# Minibinder variants against a bacterial flavin reductase like domain-containing protein

Target sequence: MVHWVYVVTTRVGEKINGMTAAWVSQVSLNPLLVMVSIAPPRYTYTLIKESGFFAVNVLTGDQVELAKRFGYKSGRKIDKFAGLEHLTAGSGTPVLPQAYAYLDLKLAHTFAAGDHTLFVGEVTEAKILHPESHPLIFKKSDFF

Starting binder sequence: QYKKLTAKEKKDLEKFIEKMNSGEVSAKETLEYAEKIIKKHVPDKKQRKLKITVLEILGPGGDLYMNLILIYAEFQPRN

Folding the sequences together gives this model.
């Protein structure tokens, strides 16, 4: 079984942010719902709650450094998007143009799950950006 | 409103899930099977395309088994 690497992105006005996530899963077919598990201290958590929208970006195999950028750095003090172009999904949410694919999500539910919150979104748009590339598989050696 | 599985389709899907659990089918075969069911049973063209695209994006990332379970549950007659 493989586990891919994702970056969750969101926007409130001019504030854009994202964080690396490894726990993304479809949880309903009708309505079409996808969940992401996010720790409450993360700045991205606050922005998703405020905006009501987020995107899931599936990284490509050559984007380990991008995954580290969004996984290790705090968006409160560092603009993680500095020097990066981004696309805008239908909701207005930023999308990483170098990613393999993205899902555009409207927040439907949140559930407290101990030290994390599950953000459940309804998929409003989905696109494979680079079908010739391959998704980034999580490897412990890439990150530790 | 989604079209329900026939009795034959339900048995075929149950057998397919058993083959997945035993390792007798590939991820590609599983994806193709799930797409076939969605194409036949989701009448709205826009929703059909969106569901298939999400399946193609997330399924190979570890979701394929749960995707078949969601299909099985959704297309059952409701009580």
């Amino acid at each position: 079984m493989v586990h891919w690497v994702y970056v969750v992105t969101t926007r409130v006005g001019e504030k854009i942010n994202g964080m690396t996530a490894a726990w993304v899963s479809q949880v309903s077919l009708n309505p079409l719902l996808v969940m992401v598990s996010i720790a409450p201290p993360r700045y991205t958590y606050t922005l998703i709650k405020e905006s009501g929208f987020f995107a899931v970006n599936v990284l490509t195999g050559d984007q380990v450094e991008l995954a580290k950028r969004f996984g290790y750095k705090s968006g409160r003090k560092i603009d993680k998007f500095a020097g990066l172009e981004h696309l805008t999904a239908g909701s207005g949410t930023p999308v990483l143009p170098q990613a393999y694919a993205y899902l555009d999500l409207k927040l439907a539910h949140t559930f407290a799950a101990g030290d994390h919150t599950l953000f459940v979104g309804e998929v409003t748009e989905a696109k494979i950006l680079h079908p010739e590339s391959h998704p980034l598989i999580f490897k412990k050696s890439d990150f530790f | 409103q989604y079209k329900k599985l026939t009795a034959k389709e339900k048995k075929d899907l149950e057998k397919f899930i058993e083959k997945m659990n035993s390792g007798e089918v590939s991820a590609k075969e599983t994806l193709e099977y799930a797409e076939k069911i969605i194409k036949k049973h989701v009448p709205d063209k826009k929703q059909r395309k969106l569901k298939i695209t999400v399946l193609e994006i997330l399924g190979p990332g570890g979701d394929l088994y749960m995707n078949l379970i969601l299909i099985y549950a959704e297309f059952q007659p409701r009580n």

All structures and binding effects described here are computed, not measured.

## Variant 1: L50Y

Binder L50, in helix 3, rests against target L32 and the strand residues V123, T124 and E125. L50Y is expected to weaken binding greatly. The variant cannot be placed reliably on the target, so its contacts are unknown. A rigid aromatic ring may be too bulky for a site that accommodates leucine. The starting design remains the incumbent, the best design so far.

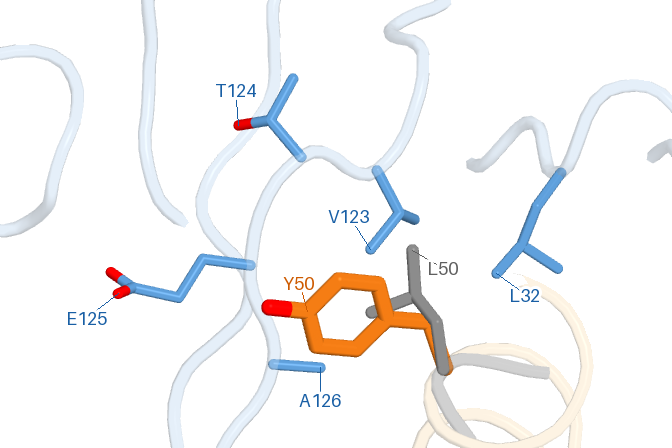
L50Y near target L32 and V123 to A126, with the old side chain in gray, the new one in orange and target residues in blue. The close-ups each come from a single predicted structure, whose polar contacts are dashed; the text goes by what most predictions agree on, which may be fewer bonds.

## Variant 2: L50V + L70R

This variant shortens binder L50 and places a charge at L70, which lies in helix 4 along target Q26, V27 and S28. Against the incumbent, it is predicted to bind more weakly and is not kept.

Of leucine's partners, V50 retains only target V123. R70 hydrogen-bonds to the target Q26 backbone and meets V27 but not S28, while binder D63 loses its packing against target S25. The added hydrogen bond probably does not repay the lost packing, although the cost cannot be divided between the mutations.

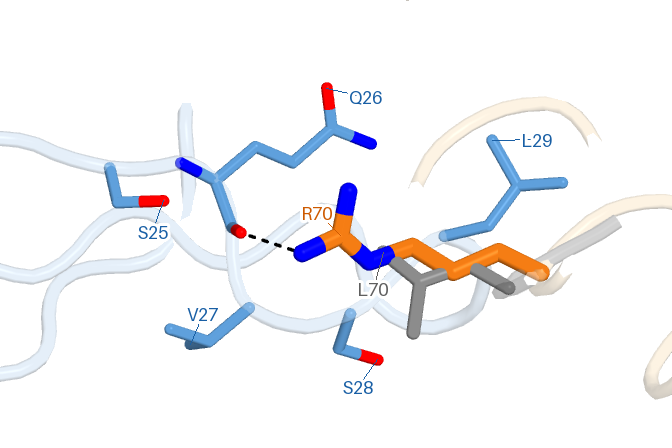
L70R beside target residues S25 to L29.

## Variant 3: L50N + I57W

Binder L50 becomes polar, and I57, which sits in helix 3 against target A101, L103 and I128, becomes much larger. The binder with L50N + I57W is a far weaker predicted hit than the incumbent and is dropped. No dependable bound arrangement emerges. An amide among nonpolar groups could be costly, as could an indole crowded into isoleucine's place.

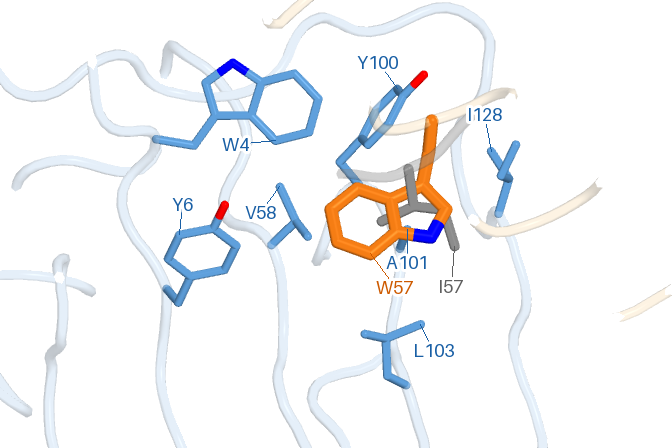
I57W with surrounding target residues, including A101, L103 and I128.

## Variant 4: D63P + F75A

In helix 4, binder D63 lies against target S25 and hydrogen-bonds to it and to the Q26 backbone, while F75 touches target L29. D63P + F75A is expected to weaken binding, so the incumbent stands.

Neither new residue keeps a consistent contact. Binder N67 and L70 now reach target L29, but binder Y2 loses its hydrogen bond to target N30, and K51 and I57 lose packing against target L29 and L103, respectively. Proline cannot reproduce aspartate's side-chain hydrogen bonds and alanine lacks phenylalanine's reach, so either may contribute.

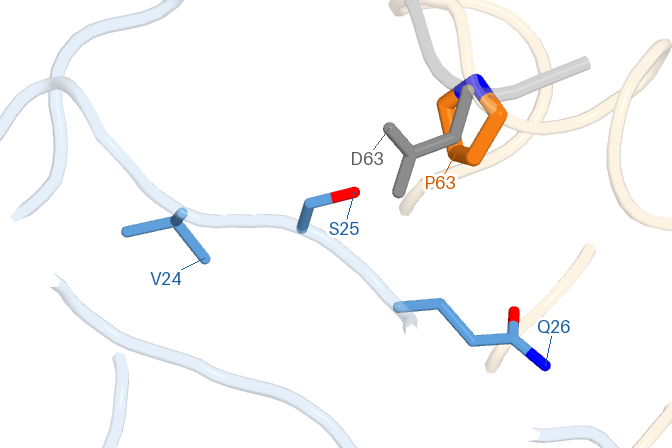
D63P beside target V24, S25 and Q26.

## Variant 5: D63N + L70V

Binder D63 and L70 share the target stretch from S25 to S28; here the first loses its charge and the second is shortened. Compared with the incumbent, the variant is modelled to bind more weakly and is set aside. Its position on the target is uncertain, so contacts offer no explanation. Valine's shorter reach and lower helix propensity are possible causes, but D63N may also matter.

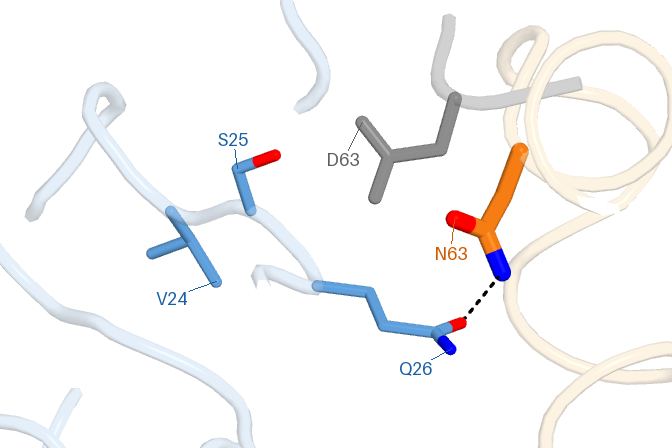
D63N beside target V24, S25 and Q26.

## Variant 6: L58K

Binder L58, in helix 3, nestles against target Y6, V34 and L103. With L58K, the binder is predicted to be a much weaker hit, and the incumbent is retained. The modelled complex is too uncertain to yield contacts. Leucine's partners are aromatic or aliphatic, so lysine would probably have to give up water around its charge without finding a countercharge.

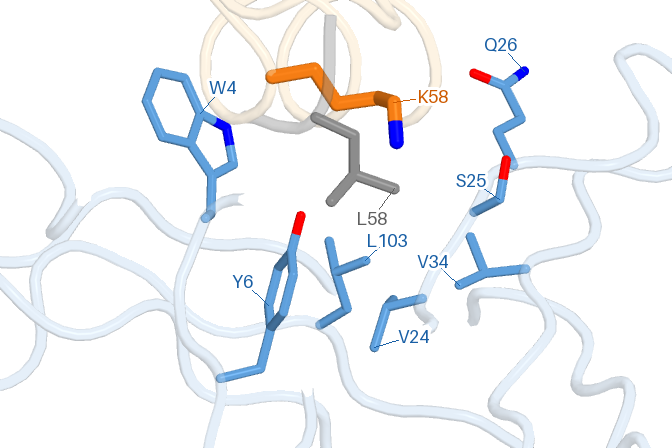
L58K with nearby target residues, including Y6, V34 and L103.

## Variant 7: Y2L + D63Q

Binder Y2, in the N-terminal loop, touches and hydrogen-bonds to target N30, and D63 bonds to target S25 and the Q26 backbone. Y2L + D63Q is expected to improve binding, and the variant becomes the incumbent.

L2 still touches target N30, without the hydrogen bond. Q63 stays against target S25 and now bonds to the backbone of both V24 and Q26. Glutamine is longer than aspartate or asparagine, and its amide both donates and accepts hydrogen bonds, which plausibly suits this strand's exposed backbone. Neither mutation is tested alone, so the credit belongs to the pair.

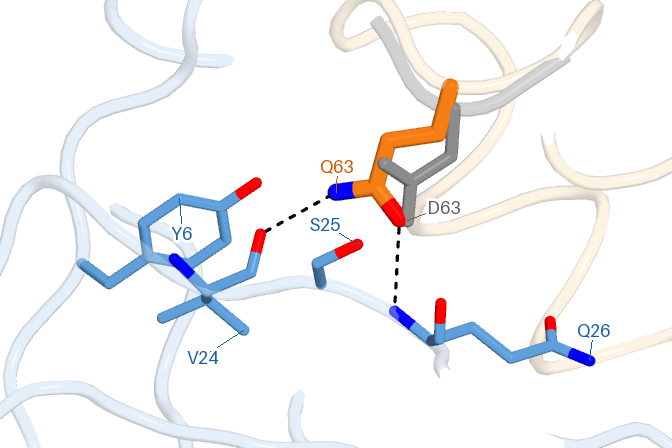
D63Q near target Y6, V24, S25 and Q26.

## Variant 8: L50Y + P60I

In the incumbent, binder L50 reaches target A126 as well as L32 and V123 to E125. P60, in the loop between helices 3 and 4, leans on target W4. Set against the incumbent, L50Y + P60I is computed to bind far more weakly and is discarded. No credible binding mode is found. L50Y alone was similarly damaging in the starting design and could account for this, leaving the effect of P60I unknown.

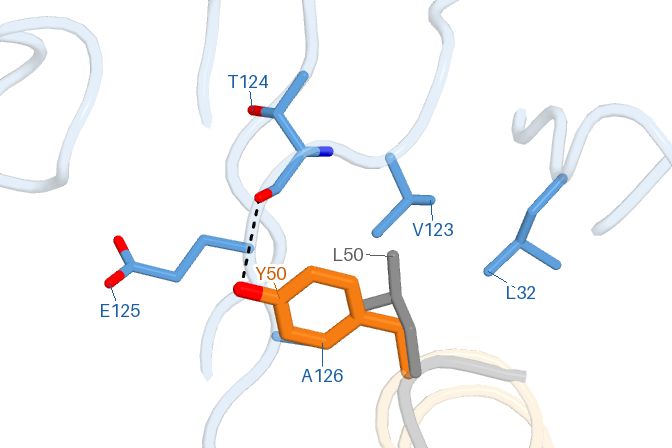
L50Y near target L32 and V123 to A126.

## Variant 9: L70A + I71M

Binder L70 covers target Q26 to S28, whereas its helix 4 neighbour I71 only grazes target L29. The binder with L70A + I71M is a far weaker predicted hit than the incumbent and is not adopted.

M71 settles against target L29, but A70 has no persistent contact, and binder L58 loses target V34. Removing leucine's packing is the likelier cause, though the pairing prevents a firm assignment.

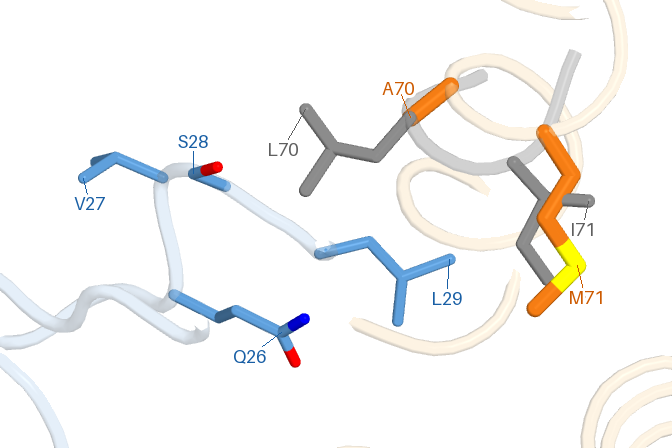
L70A and I71M beside target Q26, V27, S28 and L29.

## Variant 10: L58A

This mutation trims binder L58, the partner of target Y6, V34 and L103, to a methyl group. L58A is expected to weaken binding greatly, and the incumbent is unchanged.

A58 merely brushes target W4. Binder L50 also loses target L32, I57 loses target L103, and Q63 loses its bond to the target V24 backbone. Together with L58K, this suggests that the site needs both bulk and nonpolar character, and that filling it helps seat the neighbouring residues.

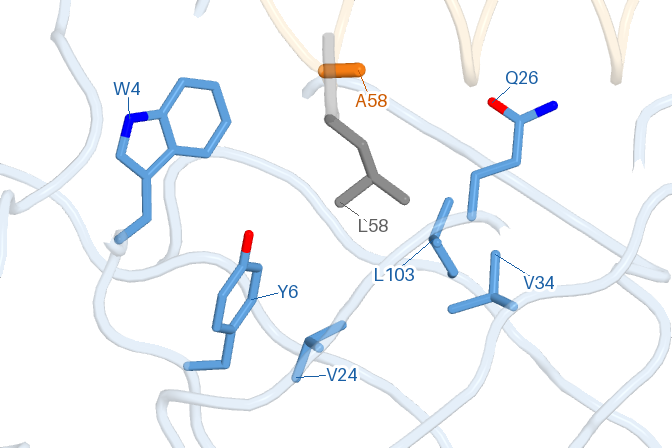
L58A with nearby target residues, including W4, Y6, V34 and L103.

## Variant 11: E74A

Binder E74, in helix 4, initially touched target L29 and hydrogen-bonded to N30, but in the incumbent it has only a glancing contact with N30. Relative to the incumbent, E74A is predicted to bind more tightly, and it is carried forward alongside Y2L + D63Q.

A74 rests against target L29. The gain probably comes from replacing a poorly engaged charge with a small, helix-favoring side chain that suits the adjacent leucine.

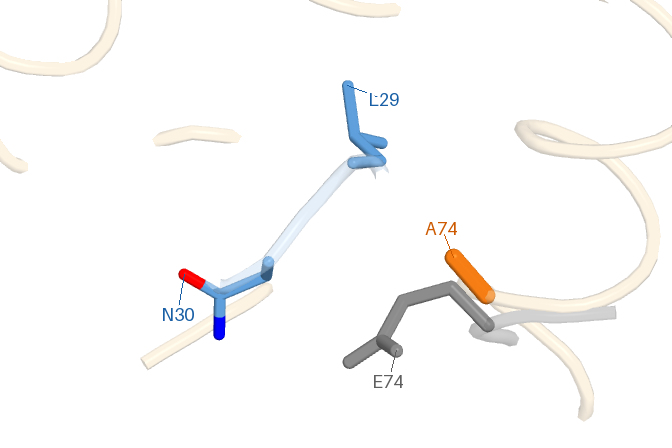
E74A beside target L29 and N30.

## Variant 12: G61R

Binder G61, in the loop before helix 4, lightly contacts target V2, H3 and W4. With G61R, the binder is modelled as a hit comparable to the incumbent, which stays in place.

R61 lies against target W4, Y6 and V58 and hydrogen-bonds to the target L59 backbone. Meanwhile, binder I57 loses its backbone hydrogen bond to target W4, binder L58 loses target Y6, and P60 loses target W4. Arginine appears to displace existing interactions, with gains and losses roughly cancelling.

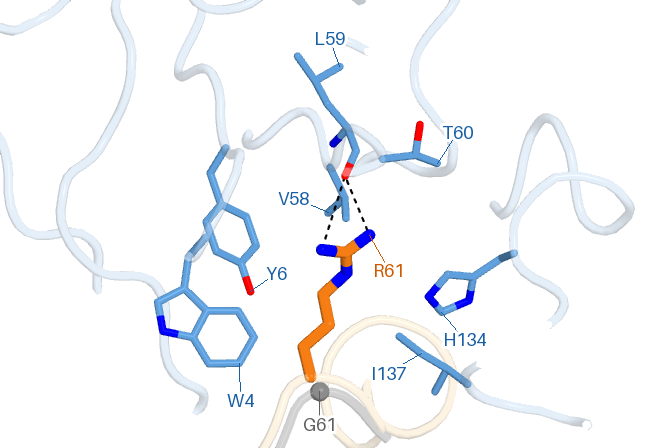
G61R with surrounding target residues, including W4, Y6, V58 and L59.

## Variant 13: L50V + L70Q

Binder L50 spans target L32 and V123 to A126, and L70 at this stage contacts target Q26 and V27. L50V + L70Q is expected to weaken binding and is not kept.

V50 holds only target L32 and V123. Q70 hydrogen-bonds to the side chain and backbone of target Q26 but gives up leucine's packing. Binder V54 gains target L103, while G62 loses its backbone hydrogen bond with target V2. As in variant 2, new polar contacts seem not to offset reduced nonpolar coverage, but both variants contain L50V, so position 70 cannot be judged separately.

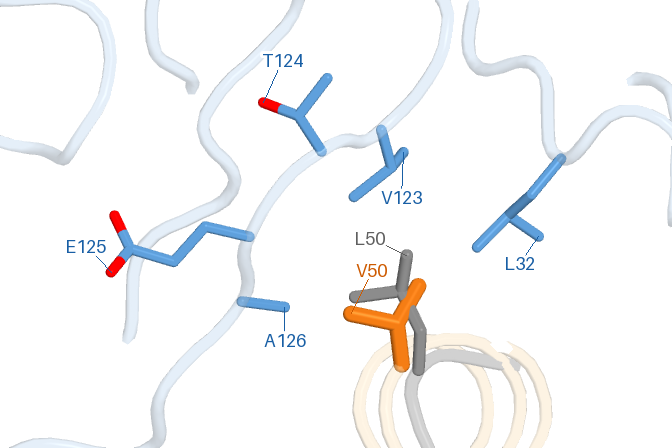
L50V near target L32 and V123 to A126.

## Variant 14: L2Q + I57G

Binder L2 touches target N30. I57 fits against target A101, L103 and I128, and its backbone hydrogen-bonds to target W4. In comparison with the incumbent, L2Q + I57G is predicted to bind far more weakly and is dropped. The binder takes no well-defined position on the target. Glycine removes the nonpolar side chain and tends to destabilize helices, making I57G the more plausible cause, though L2Q is not excluded.

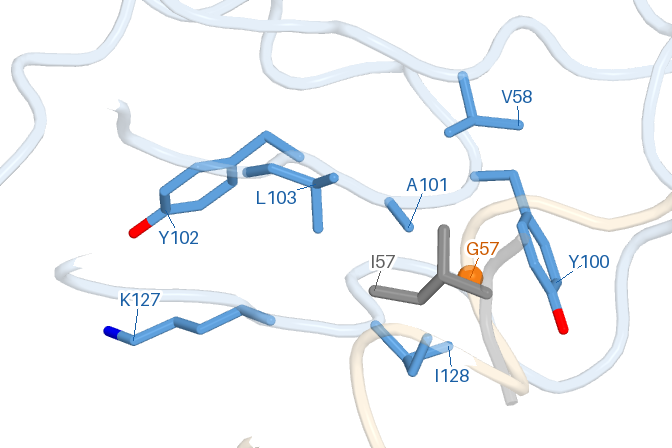
I57G with surrounding target residues, including A101, L103 and I128.

## Variant 15: M66Q + N67S

In helix 4, binder M66 has no regular partner on the target, and N67 hydrogen-bonds to target Q26. The binder with M66Q + N67S is a stronger predicted hit and becomes the incumbent.

Q66 likewise makes no lasting contact, and S67 only skims target Q26. The contacts do not explain the gain, which cannot be assigned to either mutation.

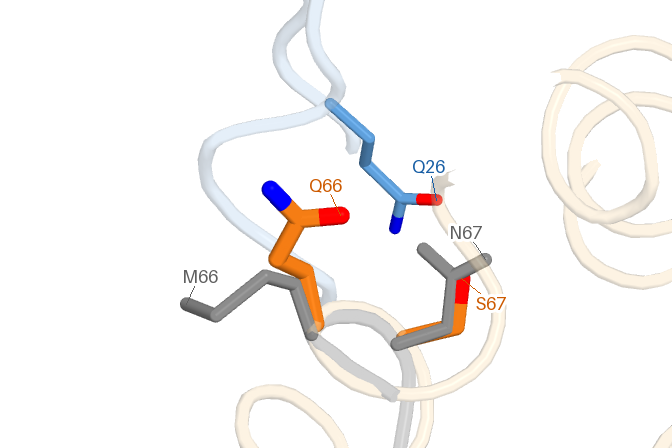
N67S and M66Q near target Q26.

## Variant 16: G61S + S67Q

Binder G61 is in slight contact with target V2 to W4, as is S67 with target Q26. G61S + S67Q is expected to leave binding about as it is, and the incumbent is retained.

S61 meets target W4, Q67 lies against target Q26 and hydrogen-bonds to it, and binder I71 gains target L29. However, binder L50 loses target L32 and A126, and the I57 backbone loses its bond to target W4. The new contacts again seem to be offset by losses elsewhere.

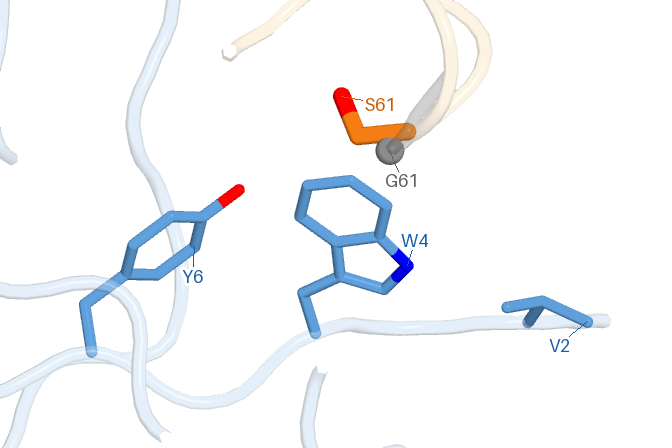
G61S near target V2, W4 and Y6.

## Final design

The best design is variant 15, which carries Y2L + D63Q + M66Q + N67S + E74A. It is predicted to bind far better than the starting design, and its interface is modelled with confidence.

Final binder sequence: QLKKLTAKEKKDLEKFIEKMNSGEVSAKETLEYAEKIIKKHVPDKKQRKLKITVLEILGPGGQLYQSLILIYAAFQPRN

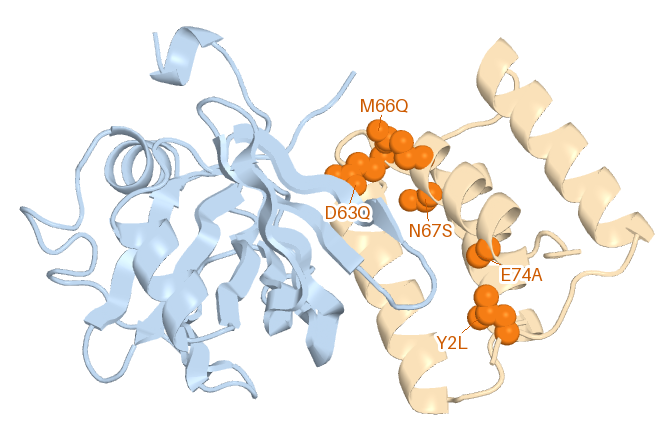
The final complex, with the target in pale blue, the binder in pale orange and side chains that differ from the start as orange spheres.

## What the predictions favor

The predictions favor medium-sized aliphatic side chains on binder helix 3: L50 against target L32 and V123 to A126, I57 against target A101, L103 and I128, and L58 against target Y6, V34 and L103. Single mutations argue against tyrosine at 50 and lysine or alanine at 58. Paired mutations also caution against valine or asparagine at 50 and tryptophan or glycine at 57. Binder K51, T53 and V54 complete this face but were never varied.

On helix 4, the favored pattern is glutamine at 63, bonding to the target V24 and Q26 backbone, leucine at 70 along target Q26 to S28, and alanine in place of glutamate at 74, beside target L29. Only the last is isolated by a single mutation. Every variant that shortens L70 or makes it polar has weaker predicted binding, but each carries another change. Binder L2 is supported only together with Q63, and Q66 and S67 only as a pair.

In the connecting loop, binder P60 rests on target W4 and the G62 backbone bonds to target V2. Adding a side chain at 61 brings no predicted gain in the variants tried. Overall, the predictions favor preserving the nonpolar packing and backbone hydrogen bonds over adding contacts that disturb them.